# Tuning a nanobody against a NIPSNAP domain protein

The target is a NIPSNAP domain-containing protein from the bacterial family Burkholderiaceae. The site is a helical stretch mixing hydrophobic and polar side chains, together with a neighboring patch of strand.

Target sequence, possibly one domain of the protein: MEHIFIELWKFKDSWKNAGVDVRTQYVENLLPALQGLLSAGIEIVAWGYNDPGMDRRADYDAFGVYRMPNRALFDEFQKAVAGSGWYDYFEHVNAGGTLVSPPDMLRQHIQLVMPGAAPGSGN

Starting nanobody: EVQLVESGGGLVQPGRSLTLSCAASGFTVSDAMMGWYRQAPGKQRELVAAIFFRATFYADSVKGRFTISRDNAKNSIYLQMNSLRPEDTALYYCAALALIRGRTRQYWGQGTQVTVSS

Here is the predicted structure of the unmutated complex.
């Protein structure tokens, strides 16, 4: 089942102060892992910078949006990010899960069906 | 339209060298994460080398023997393969991760065969 994965990150001083050579080396260490995930079927929907003038803006600098083909890759991506040392350089939060159609979502909000009560999430 | 066209494959003896080329059209190679992959019969496709900005990557099996490079004027990337071994025999693919018309996608070439045998 397809999952959407959303991440937000913010530059720490550790990244800002690292210098170009250190930042380049870190990215070089990420390249094989990223290519492995893409080859396994993860789709980068978008990366972007978080608009500084946005109403109700999250206090993060950048975002990434992904389509994951299944739960295993959805879980594996989170472990890969945690194991990469990413959090030493970036503040980071995640959101995501399986999709709900707009009509179903609106009906569920009217009926006050709480998140996590769906049949797959309660098992 | 995006195209990646590989060339330079062939049959060579062990210890010899080859240069693979990949000409890109429909996007600018300096804006993309570019790479070379290879697939031997019965094996999974593996990343051989990648280039992005100042960053490069090489698989352990090719470090010190292979060099990836980029020529922005020709909108091309290259793989210099030195000290070739029979284990390097594979179909070699050029690949690009690029943002084109608002969509990020992985693009693949058709592949060029490299065969190393005595």
């Amino acid at each position: 089942m397809e999952h959407i994965f959303i991440e937000l990150w913010k530059f720490k001083d550790s990244w800002k102060n690292a210098g170009v050579d250190v930042r380049t080396q870190y990215v070089e260490n990420l390249l094989p892992a990223l290519q492995g995930l893409l080859s396994a079927g993860i789709e980068i929907v978008a990366w972007g910078y978080n608009d500084p003038g946005m109403d109700r803006r999250a206090d993060y600098d950048a975002f990434g949006v992904y389509r994951m083909p299944n739960r295993a890759l959805f879980d594996e991506f989170q472990k890969a990010v945690a194991g990469s040392g990413w959090y030493d350089y970036f503040e980071h939060v995640n959101a995501g899960g399986t999709l709900v159609s707009p009509p179903d979502m609106l009906r569920q909000h009217i009926q006050l069906v709480m998140p996590g009560a769906a049949p797959g999430s309660g098992n | 339209e995006v195209q990646l066209v590989e060339s330079g494959g062939g049959l060579v003896q062990p210890g010899r060298s080859l240069t693979l080329s990949c000409a890109a059209s429909g996007f600018t190679v300096s804006d993309a994460m570019m790479g070379w992959y290879r697939q031997a019969p019965g094996k999974q496709r593996e990343l051989v080398a990648a280039i992005f900005f100042r960053a490069t990557f090489y698989a352990d099996s090719v470090k010190g023997r292979f060099t990836i490079s980029r020529d922005n004027a020709k909108n091309s990337i290259y793989l210099q393969m030195n000290s070739l071994r029979p284990e390097d025999t594979a179909l070699y693919y050029c690949a690009a991760l690029a943002l084109i018309r608002g969509r990020t996608r992985q693009y693949w070439g058709q592949g060029t065969q490299v065969t190393v045998s005595s």

Every structure and every effect on binding described here comes from computation rather than experiment.

At the start, the binder's CDR2 loop lies along the target from V20 to P32, its framework meets target Q35, and its CDR3 loop reaches target L38 and I44. Each trial makes replacements in the parent sequence, the best design so far, and only a variant that outperforms it is carried forward.

## 1. R54->F

With R54->F in CDR2, predicted affinity falls sharply. The parent's arginine rests against target V20 and forms a salt bridge with target D21. Phenylalanine cannot pair with that carboxylate, a likely cost, although the variant has no reliable modelled pose to confirm it.

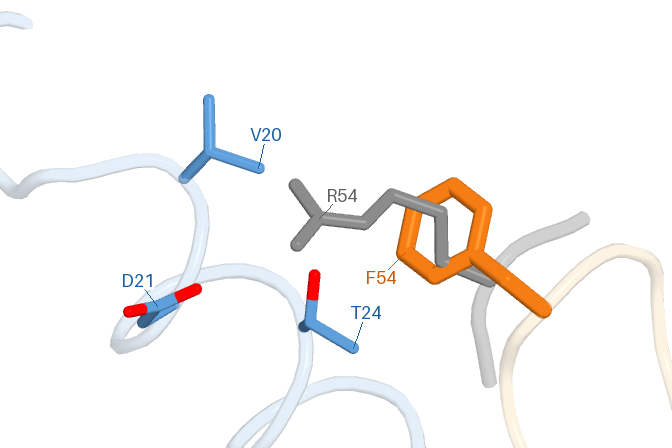
R54->F, with the old side chain in gray, the new one in orange and target V20, D21 and T24 in blue. These views use one predicted model apiece and draw its polar contacts as dashes; the text goes by what most predictions agree on, which may be fewer bonds.

## 2. A55->Y/F57->A

The CDR2 pair A55->Y/F57->A underperforms badly in silico. In the parent, A55 sits against target E28 while F57 covers target L31 and P32. The variant cannot be placed with confidence, and either crowding at 55 or lost hydrophobic surface at 57 could be responsible.

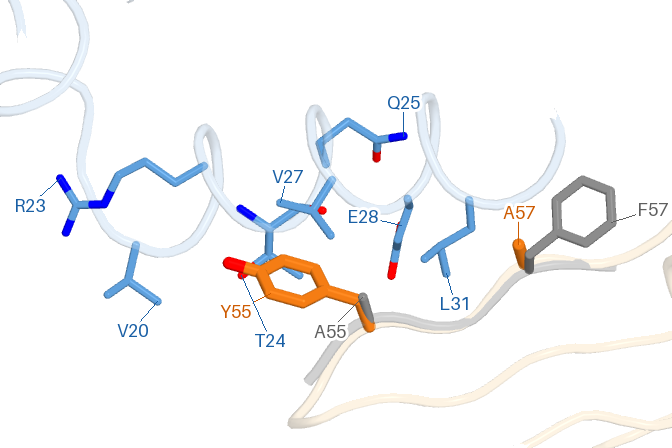
A55->Y/F57->A laid onto the parent's pose, near target T24, V27, E28 and L31.

## 3. T56->A

The T56->A variant is expected to be a weaker binder. T56, in CDR2, makes a backbone hydrogen bond to target E28. Alanine has the same backbone atoms yet yields no dependable pose, so threonine's side chain may help shape the loop.

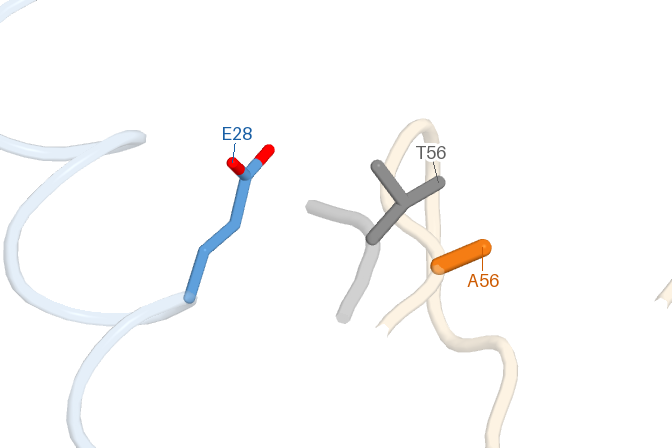
T56->A beside target E28.

## 4. T56->S

Predicted affinity falls with T56->S. Serine retains threonine's hydroxyl but lacks its methyl group, and the pose is too uncertain to trace the bond to target E28. Together with alanine, this suggests that branching near the backbone matters more than the hydroxyl.

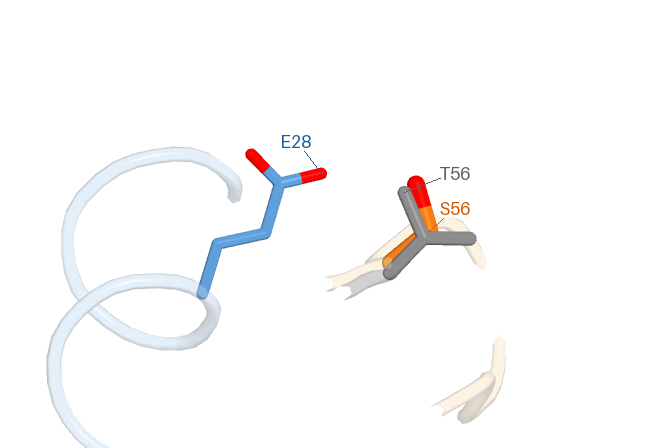
T56->S beside target E28.

## 5. F53->G/R54->G

F53->G/R54->G underperforms the parent sequence in silico. Binder F53 has no consistent target contact, whereas R54 engages target V20 and D21. Two glycines remove the salt-bridging group and probably loosen CDR2, but where the variant sits is unresolved.

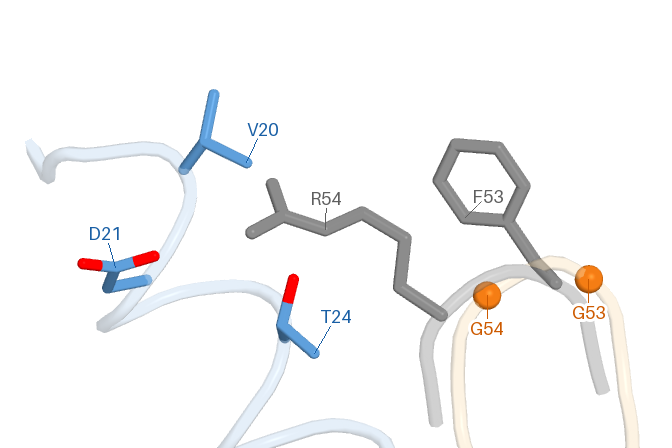
F53->G/R54->G with target V20, D21 and T24.

## 6. F57->Y/L97->T

Combining F57->Y/L97->T lowers predicted affinity. The parent's F57 lies on target L31 and P32, and its CDR3 residue L97 meets target L38. Both replacements add hydroxyls where the partners are nonpolar, a plausible mismatch, though the new contacts are uncertain and neither is tested alone.

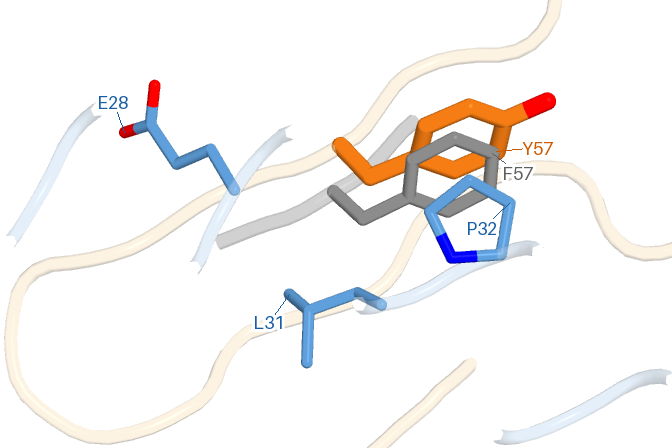
F57->Y with target E28, L31 and P32.

## 7. A55->E

A55->E is expected to make a much weaker binder. The parent's alanine nestles against target E28, so glutamate would bring both bulk and negative charge next to an acidic residue. Crowding and repulsion are reasonable inferences, but no trustworthy pose emerges.

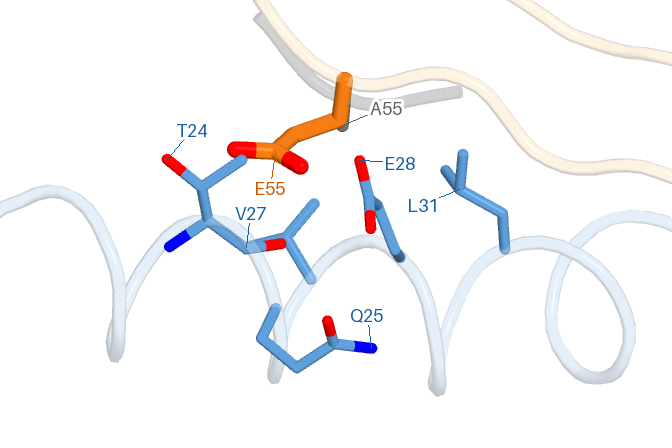
A55->E laid onto the parent's pose, near target T24, V27, E28 and L31.

## 8. A55->V/F57->M

In silico, A55->V/F57->M underperforms. Valine needs more room than alanine beside target E28, and methionine substitutes a flexible chain for the ring over target L31 and P32. Either could hurt, and the variant's placement is unclear.

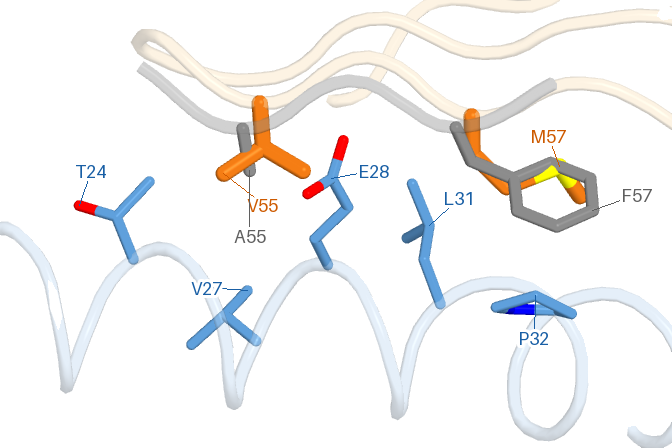
A55->V/F57->M with target T24, V27, E28, L31 and P32.

## 9. A55->G

Predicted affinity drops with A55->G. Glycine removes the methyl group next to target E28 and frees the backbone, and no convincing pose results. Since glutamate also fares poorly, alanine may offer a useful balance of packing and compactness.

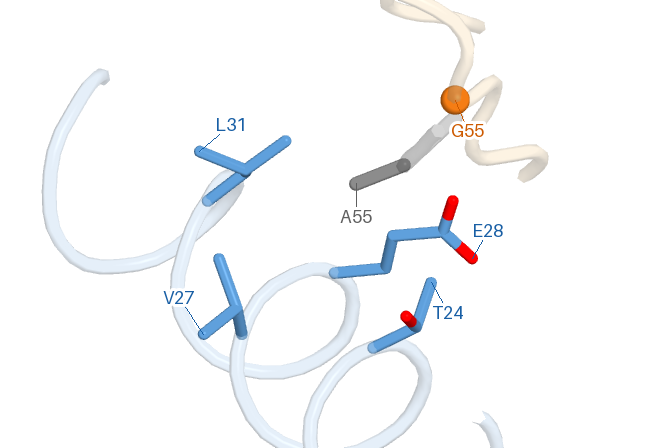
A55->G with target T24, V27, E28 and L31.

## 10. R54->M/T104->G

The R54->M/T104->G variant is expected to bind more weakly. Methionine cannot reproduce arginine's salt bridge to target D21, and glycine strips away the CDR3 side chain that touches target I44. Both losses may matter, though the new binding geometry is uncertain.

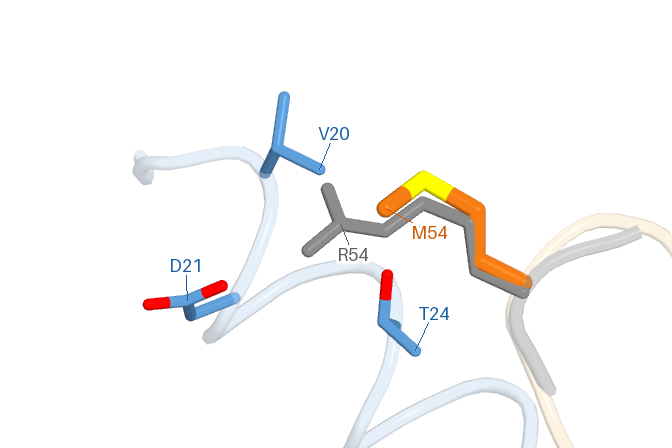
R54->M with target V20, D21 and T24.

## 11. F57->L/T104->I

F57->L/T104->I underperforms in silico. Leucine offers target L31 and P32 less flat surface than phenylalanine, while isoleucine puts a more hydrophobic group where threonine meets target I44. The pose is unreliable, and this trial alone cannot separate the two effects.

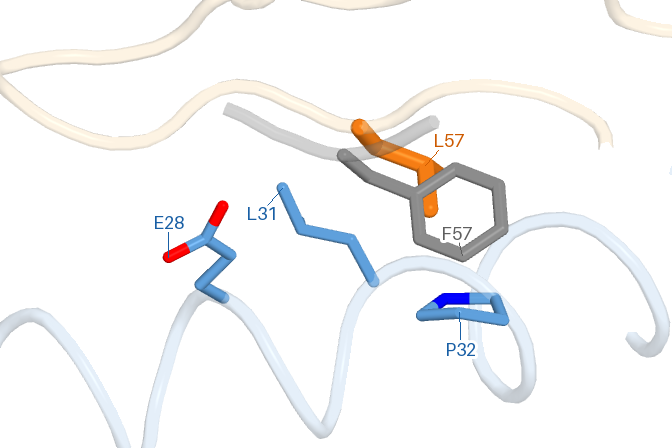
F57->L with target E28, L31 and P32.

## 12. T104->I

With T104->I alone, predicted affinity rises sharply, and the variant becomes the parent sequence. Threonine touches target I44, whereas isoleucine reaches both I44 and A46, probably a better match for this nonpolar strand patch. Binder F52 also gains contact with target V27. The result points to F57->L as the liability in trial 11.

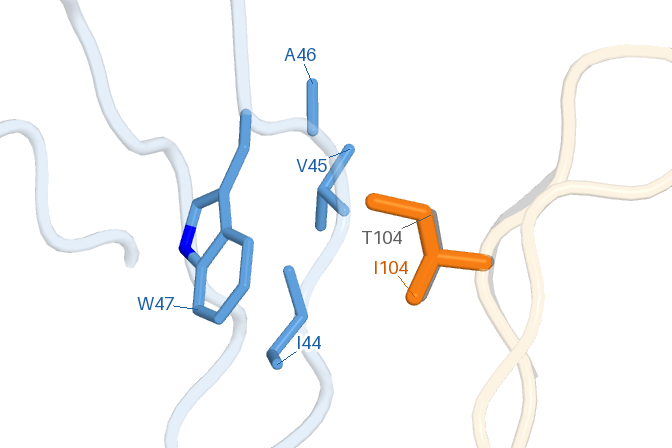
T104->I with target I44, V45, A46 and W47.

## 13. F52->V/Q106->R

F52->V/Q106->R underperforms the new parent by a wide margin in silico. In CDR2, F52 touches target V27 and L31, while valine keeps only L31. CDR3 position 106 merely grazes target L38 with either side chain.

Elsewhere, binder A50 gains contact with target Q35, but binder Y37 stops packing against it, and binder R54 loses both target V20 and the D21 salt bridge. These wider losses may explain the drop.

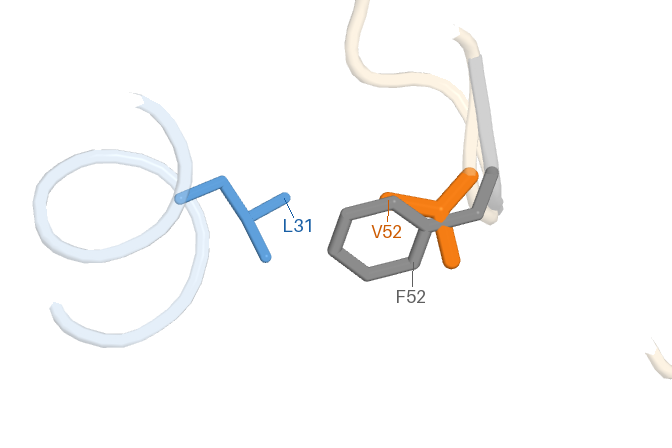
F52->V beside target L31, with the parent laid onto the variant's pose.

## 14. A55->N/I104->W

Predicted affinity falls steeply with A55->N/I104->W. Asparagine enlarges the residue against target E28, and tryptophan is much bulkier than the isoleucine on target I44 and A46. Either spot may be overfilled, but the variant has no settled pose to inspect.

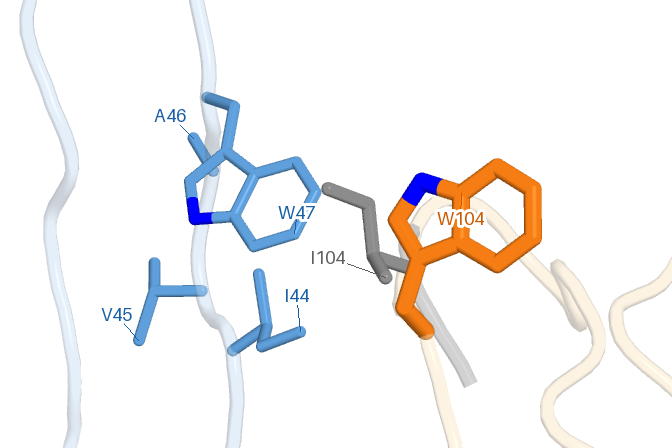
I104->W with target I44, V45, A46 and W47.

## 15. M33->I/T56->V

The M33->I/T56->V variant is expected to be a stronger binder, and both replacements join the parent sequence. CDR1 position 33 shifts its contact from target L34 to L31. Binder V56 keeps the backbone hydrogen bond to target E28, and binder R54 gains a hydrogen bond to target T24. Valine branches like threonine, which fits the reading of trials 3 and 4, although neither replacement can take the credit alone.

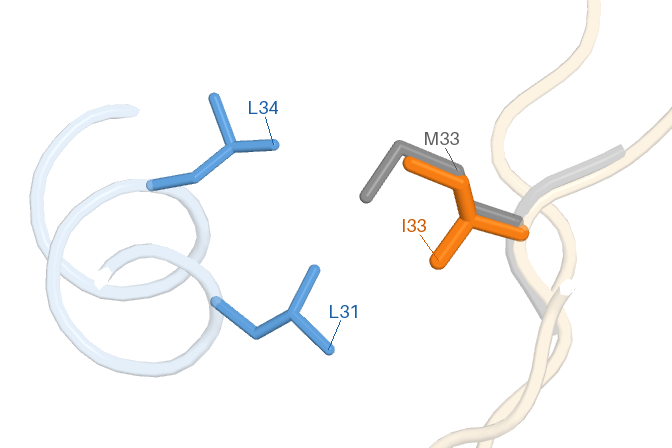
M33->I with target L31 and L34.

## 16. F52->V/F57->W

F52->V/F57->W outperforms the parent in silico and is kept. Binder V52 gives up target V27 but retains L31, which binder A50 now touches too. Tryptophan covers target L31 and P32, as phenylalanine does.

F52->V also appears in the much poorer variant of trial 13, so the accompanying residues seem to matter. The smaller valine might complement the broader ring, but neither replacement is isolated.

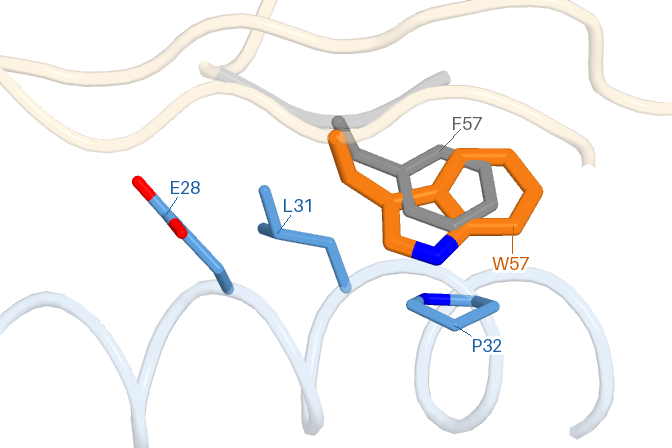
F57->W with target E28, L31 and P32.

## The resulting design

The best design overall comes from trial 16 and carries M33->I/F52->V/T56->V/F57->W/T104->I. It far outperforms the start in silico, with a confidently modelled interface.

Final sequence: EVQLVESGGGLVQPGRSLTLSCAASGFTVSDAIMGWYRQAPGKQRELVAAIVFRAVWYADSVKGRFTISRDNAKNSIYLQMNSLRPEDTALYYCAALALIRGRIRQYWGQGTQVTVSS

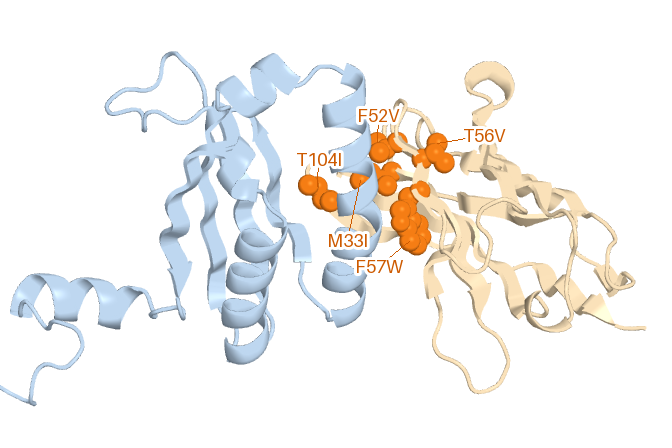
The whole final complex, with the target in pale blue, the binder in pale orange and side chains that differ from the start as orange spheres.

## What this target wants from a binder

Along the helical surface, the predictions favor arginine at binder position 54, pairing with target D21 and hydrogen bonding to T24, and a compact alanine at 55 against target V27 and E28. They favor a branched threonine or valine at 56, with its backbone bond to target E28, and a phenylalanine or tryptophan ring at 57 over target L31 and P32. Binder A50 and V52 complete the packing around target L31.

On the strand, isoleucine at binder position 104 gives the clearest predicted gain, covering target I44 and A46. The best model also keeps binder L97 on target L34 and L38, and surrounds target Q35 with packing from binder L47 and hydrogen bonds from binder Y37 and Q106.

The predictions argue against losing the charge at 54, placing glutamate or glycine at 55, and trimming 56 to alanine or serine. Paired replacements suggest, less firmly, avoiding bulk at 55, smaller nonaromatic residues at 57, a polar residue at 97, and glycine or tryptophan at 104.